Scientist: The target is bL21, a protein of the bacterial large ribosomal subunit, and the binder is an antibody Fv.

Target sequence: MSTYAIIKTGGKQVKVEVGQAIYVEKLDVEAGAEVTFNEVVLVGGETTKVGTPVVEGATVVGTVEKQGKQKKVVSYKYKPKKGSHRKQGHRQPYTKVVINAINA

Starting antibody: VH: EVQLVQSGAEVKKPGASVKVSCKASGYTFTRYLMHWVRQAPGQGLEWIGYIVPLNGDTTYARKFQGRVTMTADTSTSTVYMELSSLRSEDTAVYYCARGSPGGNFVFAYWGQGTLVTVSS VL: DVQVTQSPSSLSASVGDRVTITCRSSQSLQDDYDDNYLSWYLHKPGKAPQLLIYEASERASGVPDRFSGSGSGTDFTLTISSLQPEDFATYYCQQDYNLPLTFGQGTKVEIK

Predicted structure:
């Protein structure tokens, strides 16, 4: 059973696993730089630690791969309804982060 | 400059184990995953698994589950891969590989390779 | 598991030729942000593999611009615009969309 975490960043909860690329609300960090997420609300796997509100001492470390913007029409594949996702006339900034480690 | 230096060639009999080392330098050892990839003679590349050096977590390809063990020694910046119950089809060159800043699963840095020969 | 299959398995070419190698995936390697998780490597006997292209089309540091990658989803292409003597090697595609990481079977580019 592989270790995962749920982090809070940019007002959203994001599930992460080591080696995974995730897309989060824009962080002011240059591509190639290390980023540390200190708001870890859960660490799961063979054992589970639940935050109250965060798991004390837990961190998730990643490397910023790029800064980008979402397409104007974002299609979430597990919500394939026509018109069911938010439709905006602008692209939301995001930061792509590759997860290097989950420290619990 | 990132360097990955592996231990030398090994000759083993079927049923034995082999332990290959990969010493890293030129970067913060605990910051990146270390992968192992092999190539048998006349065959393509095959991913074996990775280790997270910071905490020792591992993930192995299903084919190798139960036969492979990866460990890391942060004091020497060295990763080890041990493969047990060797068979002739395990004859291969074994590489350690590290991801680039743009991805942990995209291998920009490779060790020089370690030939493991399994023969009766 | 995601399978990637290369075509052709081998080819013969001369210095200066344009070479095209294809890689086809058993499922899409494209995520919701249009990133494609496909890399290309060059491998010569007795040497470690060398990364050429990542994310389908991004050239790795130090790789000559005669190497280019294209494609998305399930179909990808590596192009060598003008083959050089050092380019005779075996080429592999690799997906990193899902674990286990998998490589194509290889394409051997030989001197004609």
């Amino acid at each position: 059973m592989s270790t995962y975490a749920i982090i809070k960043t940019g007002g959203k909860q994001v599930k992460v696993e080591v080696g995974q690329a995730i897309y989060v609300e824009k962080l002011d960090v240059e591509a190639g730089a290390e980023v540390t997420f200190n708001e870890v609300v859960l660490v799961g796997g063979e054992t589970t630690k639940v935050g109250t509100p965060v798991v004390e001492g837990a961190t998730v470390v990643g490397t910023v791969e790029k800064q980008g913007k979402q397409k104007k029409v974002v299609s979430y594949k597990y919500k394939p309804k026509k018109g069911s996702h938010r439709k905006q006339g602008h692209r939301q900034p995001y930061t792509k982060v590759v997860i290097n480690a989950i420290n619990a | 400059e990132v360097q990955l230096v592996q231990s030398g060639a090994e000759v083993k009999k079927p049923g034995a184990s082999v332990k290959v080392s990969c010493k890293a330098s030129g970067y913060t050892f605990t910051r990146y995953l270390m992968h192992w990839v092999r190539q048998a003679p006349g065959q393509g590349l095959e991913w074996i698994g990775y280790i997270v050096p910071l905490n020792g977590d591992t993930t192995y390809a299903r084919k190798f589950q139960g036969r492979v063990t990866m460990t890391a020694d942060t004091s020497t910046s060295t990763v080890y891969m041990e493969l047990s119950s060797l068979r002739s089809e395990d004859t291969a060159v074994y590489y350690c590989a590290r991801g680039s800043p743009g991805g942990n699963f995209v291998f920009a840095y490779w060790g020089q390779g370690t030939l493991v020969t399994v023969s009766s | 598991d995601v399978q990637v299959t290369q075509s052709p398995s081998s080819l013969s070419a001369s210095v200066g030729d344009r070479v095209t190698i294809t890689c086809r995936s058993s499922q899409s390697l494209q995520d919701d942000y249009d990133d494609n998780y496909l890399s290309w490597y060059l491998h010569k006997p007795g040497k470690a593999p060398q990364l050429l292209i990542y994310e389908a089309s991004e050239r790795a540091s130090g790789v000559p611009d005669r190497f280019s990658g294209s494609g998305s989803g399930t179909d990808f292409t590596l192009t060598i615009s003008s083959l050089q003597p050092e380019d005779f090697a075996t080429y592999y595609c690799q997906q990193d969309y899902n674990l286990p990481l998998t490589f194509g079977q290889g394409t051997k580019v030989e001197i004609k």

What is the site like?

Colleague: It is mostly beta strands, with hydrophobic and charged side chains and a few adjoining loop residues. Numbering runs sequentially along each chain, with no antibody scheme. All the structures and binding outcomes we discuss are computed, not measured.

Scientist: Heavy-chain Arg31, in CDR-H1, packs against target Glu34, forms a salt bridge with it and hydrogen-bonds to the target's Gly32 backbone. Would you expect Arg31His to help engagement?

Colleague: No, it is predicted to hinder it, so arginine stays. No reliable pose emerges, but histidine is shorter and mostly neutral, so it probably cannot replace the salt bridge.

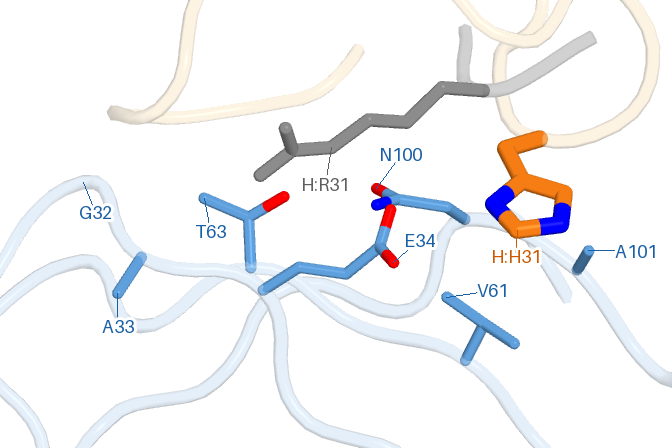
Heavy-chain Arg31His, with the old side chain gray, the new one orange and target residues, including Gly32 and Glu34, blue. Throughout, dashed lines are the polar contacts of just the one model drawn; the text counts only contacts that most of the models share.

Scientist: Light-chain Tyr33, in CDR-L1, rests against target Tyr23, Gln70 and Tyr94 and hydrogen-bonds to that glutamine. What happens to affinity with Tyr33Met?

Colleague: Predicted affinity falls sharply from the starting design's. The placement is too uncertain to show contacts, though flexible methionine may be a poor substitute for a flat ring beside the target's tyrosines.

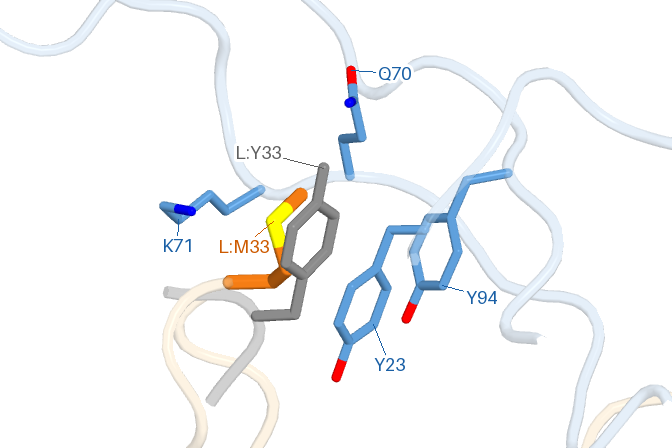
Light-chain Tyr33Met beside target Tyr23, Gln70, Lys71 and Tyr94.

Scientist: What does light-chain Tyr33Ser, which keeps a hydroxyl at that spot, do to binding?

Colleague: It greatly weakens modelled binding, again without a dependable pose. Serine's hydroxyl sits much nearer the backbone, so it probably neither reaches target Gln70 nor fills the ring's space.

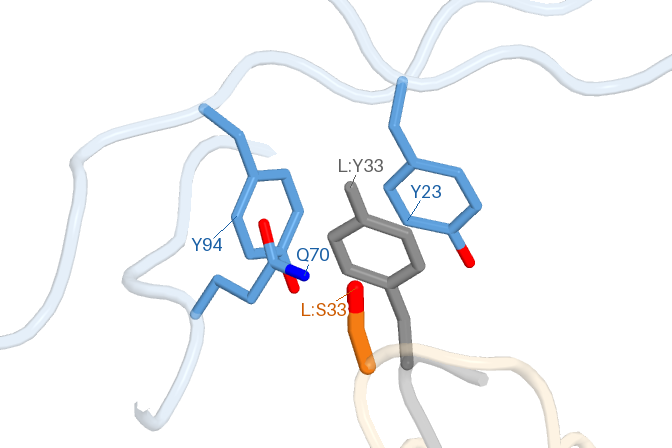
Light-chain Tyr33Ser beside target Tyr23, Gln70 and Tyr94.

Scientist: Would light-chain Tyr33Leu help, by offering those same target residues a branched hydrophobic group?

Colleague: No, it is expected to hinder engagement severely, and tyrosine stays. The contacts are unresolved, but these substitutions together suggest that neither hydrophobicity nor a hydroxyl alone replaces this aromatic side chain.

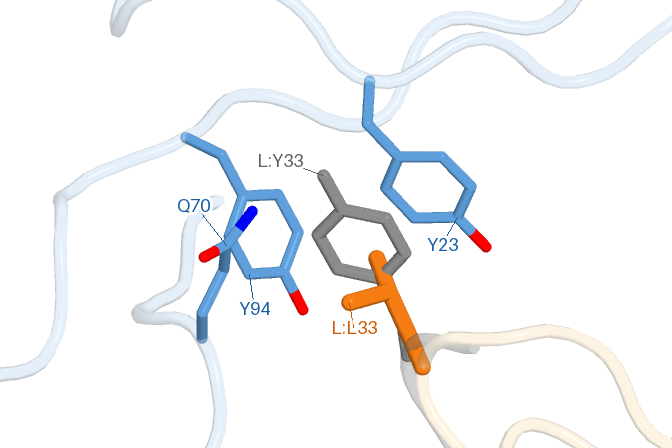
Light-chain Tyr33Leu beside target Tyr23, Gln70 and Tyr94.

Scientist: Heavy-chain Tyr50, in CDR-H2, only grazes target Val18. How does affinity respond to Tyr50Pro?

Colleague: Computed affinity drops steeply, so the swap is discarded. There is no trustworthy pose, and so faint a contact hardly explains the loss. Proline restricts the backbone and lacks an amide hydrogen, so it may distort the loop's support.

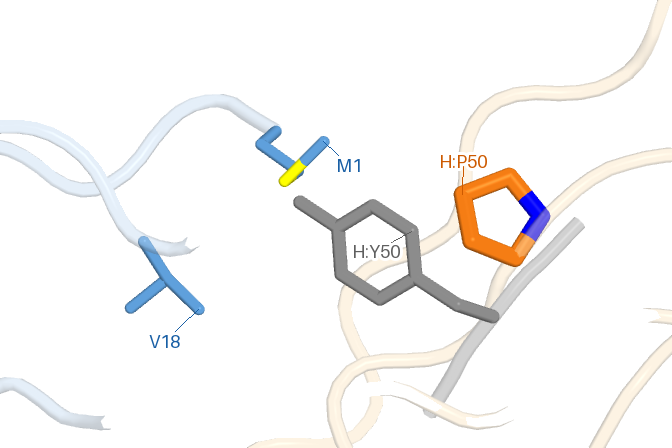
Heavy-chain Tyr50Pro with target Met1 and Val18.

Scientist: Heavy-chain Phe105, in CDR-H3, lies against target Gly19. What does Phe105Leu do to binding?

Colleague: It greatly strengthens predicted binding, making this the best design so far. Leucine still lies against Gly19, while heavy-chain Asn104 loses its hydrogen bond to the target's Ile99 backbone. Those contacts don't explain the gain. Glycine leaves the target's backbone exposed, and the smaller leucine may fit there more comfortably.

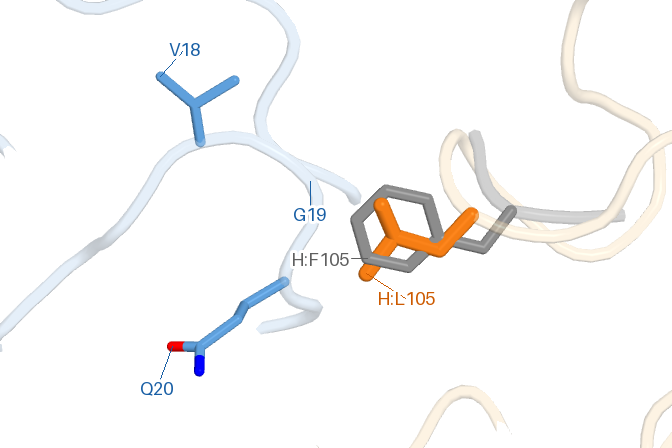
Heavy-chain Phe105Leu with target Val18, Gly19 and Gln20.

Scientist: In that design, light-chain Tyr37 of CDR-L1 hydrogen-bonds to target Tyr23. Would you expect Tyr37Glu to help?

Colleague: No, predicted engagement is far poorer, and the swap is dropped. The antibody has no convincing placement. Losing the ring may hurt, as may adding negative charge to an already acidic loop.

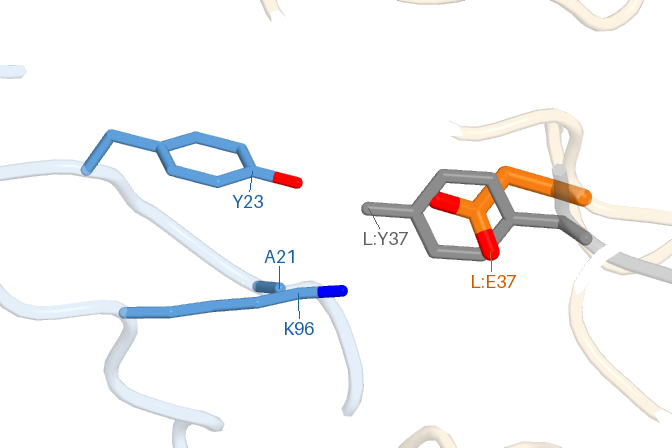
Light-chain Tyr37Glu with target Ala21, Tyr23 and Lys96.

Scientist: Light-chain Tyr97, in CDR-L3, has no consistent contact with the target. What happens to affinity with Tyr97Arg?

Colleague: Predicted affinity rises, so this joins heavy-chain Phe105Leu in the best design so far. Arginine only brushes target Gln20, which leaves the reason for the gain unclear.

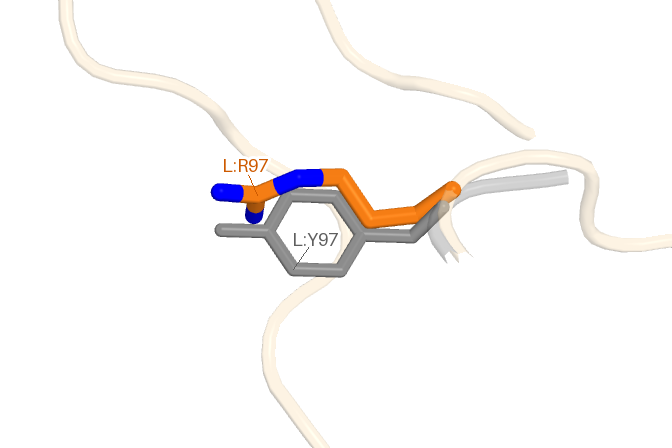
Light-chain Tyr97Arg, with no target residue near enough to be drawn.

Scientist: Light-chain Tyr37 now hydrogen-bonds to target Lys96 as well as Tyr23. What does Tyr37Met do to binding?

Colleague: It weakens computed binding and isn't kept. Methionine only skims those residues, without the hydrogen bonds. It may also fill the space less well than a rigid ring, but this swap cannot separate those effects.

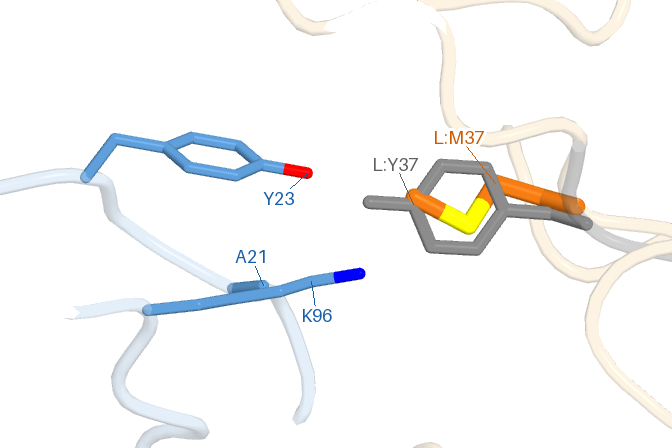
Light-chain Tyr37Met with target Ala21, Tyr23 and Lys96.

Scientist: Light-chain Gln30, in CDR-L1, makes no lasting target contact. Should Gln30Leu help engagement?

Colleague: No, modelled engagement seems about the same, so glutamine remains. Leucine finds no regular partner either, which probably explains why polarity matters little here.

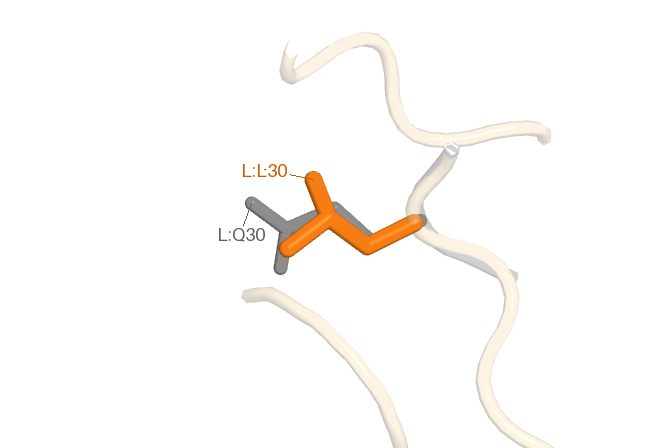
Light-chain Gln30Leu, with no target residue near enough to be drawn.

Scientist: Light-chain Asp35, also in CDR-L1, forms salt bridges with target Lys66 and Lys96 and hydrogen-bonds to target Tyr23. Where does affinity go with Asp35Arg?

Colleague: It is predicted to fall a long way, so aspartate stays. Arginine leans on target Tyr23 and hydrogen-bonds to the target's Ala21 backbone, but the salt bridges vanish. Heavy-chain Arg31 and Asn55 and light-chain Asp31 also lose hydrogen bonds to target Thr63, Ile102 and Tyr23, respectively. Heavy-chain Leu54, Pro101 and Asn104 gain contacts, but these apparently cannot offset putting a positive charge where the target presents lysines.

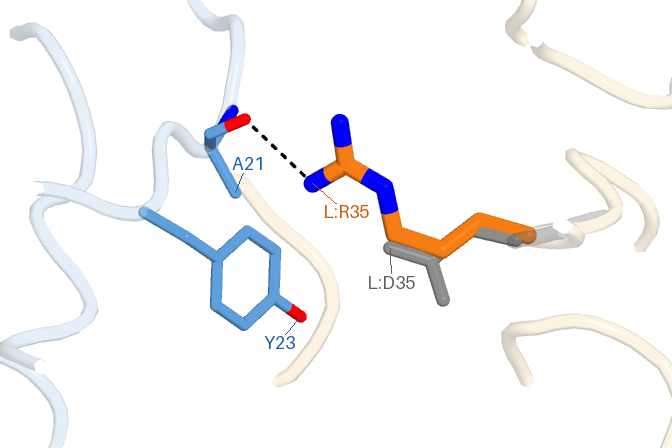
Light-chain Asp35Arg with target Ala21 and Tyr23, the old binder overlaid on the new pose.

Scientist: Back at light-chain Tyr37, what does Tyr37Phe do to binding? It removes the hydroxyl that bonds to target Tyr23 and Lys96.

Colleague: Nothing notable; predicted binding holds roughly steady, and the best design so far keeps tyrosine. Phenylalanine makes only light contact with target Tyr23. Since methionine also loses those hydrogen bonds and fares worse, the ring seems more important than the hydroxyl, perhaps because it supports the loop's shape.

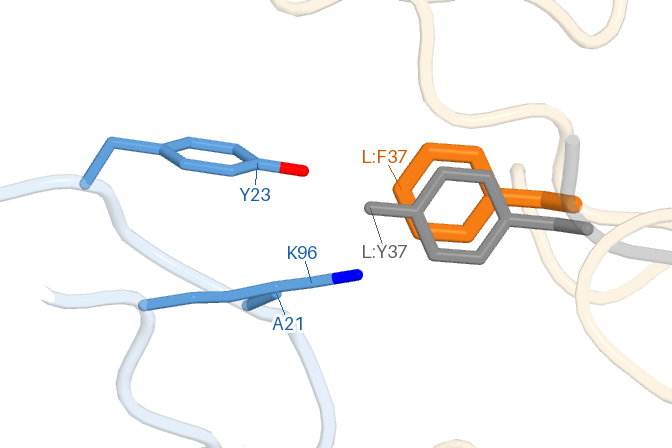
Light-chain Tyr37Phe with target Ala21, Tyr23 and Lys96.

Scientist: Heavy-chain Asn104, in CDR-H3, sits against target Val98 and hydrogen-bonds to target Asn100. Would you expect Asn104Gln to help?

Colleague: Yes, it is predicted to help, and it is carried forward into the best design so far. Glutamine keeps the same partners, so the contacts alone don't account for it. Its extra methylene may let the amide reach Asn100 with less strain.

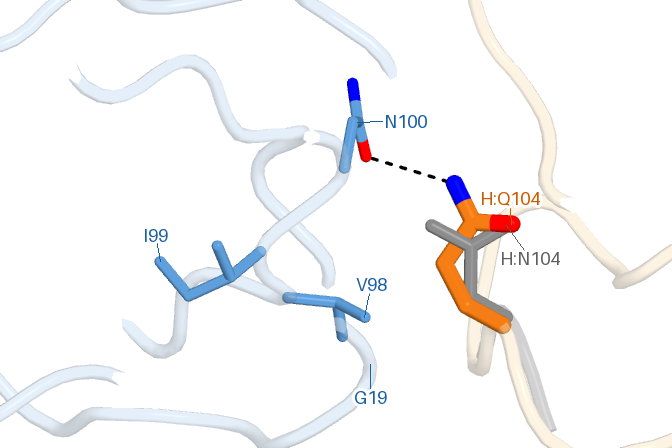
Heavy-chain Asn104Gln with target Gly19, Val98, Ile99 and Asn100.

Scientist: Light-chain Tyr37 still bonds to target Tyr23 and Lys96 in that design. What happens to affinity with Tyr37Leu?

Colleague: Modelled affinity falls, and the swap is set aside. Leucine has no stable target contact, although heavy-chain Gln104 gains packing against target Gly19. Branched hydrophobic bulk apparently cannot stand in for the flat ring.

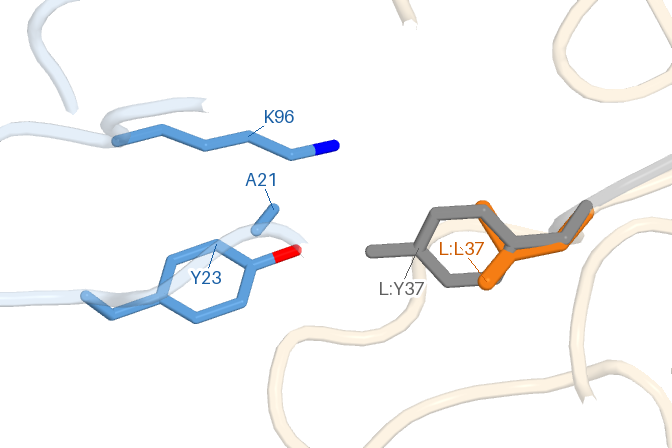
Light-chain Tyr37Leu with target Ala21, Tyr23 and Lys96.

Scientist: And what does light-chain Tyr37Asp do, putting a short acid in place of that tyrosine near target Lys96?

Colleague: It greatly weakens predicted binding, so tyrosine stays. Aspartate makes no persistent contact, even with the lysine. Both acids fare worse here than methionine or leucine, suggesting a penalty for negative charge on top of losing the ring.

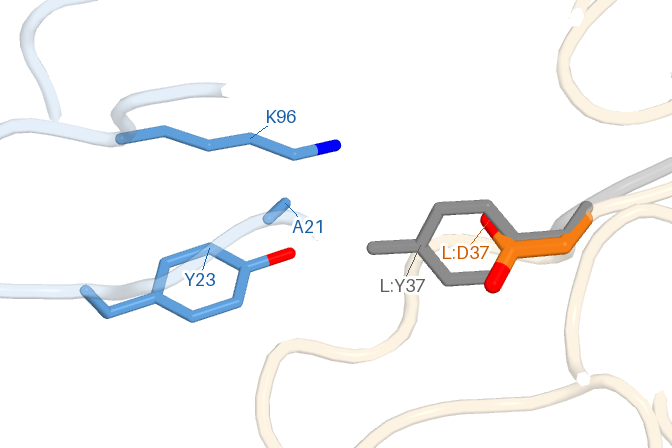
Light-chain Tyr37Asp with target Ala21, Tyr23 and Lys96.

Scientist: Heavy-chain Asp57, in CDR-H2, just brushes target Ile102. Would Asp57Asn help the antibody engage?

Colleague: No, computed engagement is much worse, and aspartate is retained. The antibody shifts on the target, with asparagine grazing target Glu34 and Val61. The charge may help set the loop's shape or the antibody's orientation, but such slight contacts don't establish why.

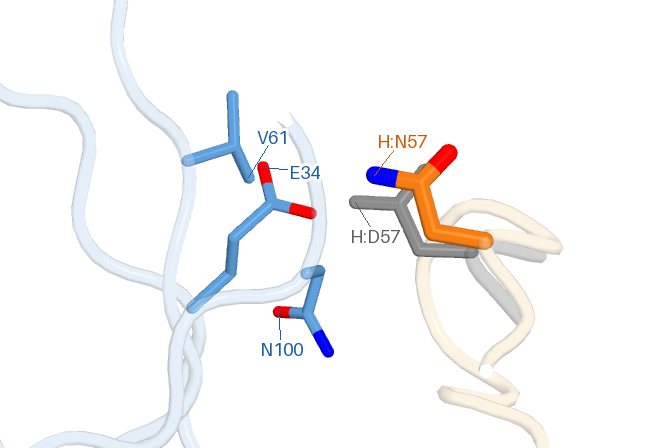
Heavy-chain Asp57Asn with target Glu34, Val61 and Asn100, the old binder overlaid on the new pose.

Scientist: Which design is best overall?

Colleague: The one combining heavy-chain Phe105Leu and Asn104Gln with light-chain Tyr97Arg. It is predicted to bind far better than the starting antibody, and its interface is modelled with confidence.

Final antibody: VH: EVQLVQSGAEVKKPGASVKVSCKASGYTFTRYLMHWVRQAPGQGLEWIGYIVPLNGDTTYARKFQGRVTMTADTSTSTVYMELSSLRSEDTAVYYCARGSPGGQLVFAYWGQGTLVTVSS VL: DVQVTQSPSSLSASVGDRVTITCRSSQSLQDDYDDNYLSWYLHKPGKAPQLLIYEASERASGVPDRFSGSGSGTDFTLTISSLQPEDFATYYCQQDRNLPLTFGQGTKVEIK

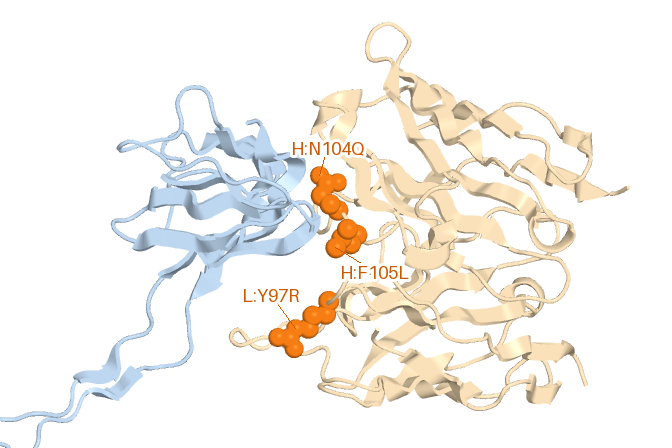
The whole final complex, with the target pale blue, the binder pale orange and side chains that differ from the start as orange spheres.

Scientist: So what does this target want from a binder?

Colleague: On the light chain, the predictions favor an aromatic, acidic CDR-L1. That means Tyr33 against target Tyr23, Gln70 and Tyr94, Asp35 paired with target Lys66 and Lys96, and tyrosine or phenylalanine at 37. Light-chain Asp31 meets target Tyr23, while light-chain Asp34 and Glu55 pair with target Lys71 and Lys96, though no swap tests these. Arginine is preferred to tyrosine at light-chain 97, for unclear reasons.

On the heavy chain, they favor Arg31 to pair with target Glu34, the longer amide of Gln104 at target Val98 and Asn100, and aliphatic Leu105 over target Gly19. Heavy-chain Leu33 and Tyr50 cover target Val18, and heavy-chain Val52 and Leu54 cover target Ala101.

They argue against removing the rings at light-chain 33 and 37, placing an acid at 37, or reversing the charge at 35. They also disfavor proline at heavy-chain 50 and asparagine at heavy-chain 57, so a residue with little target contact is not necessarily free to change.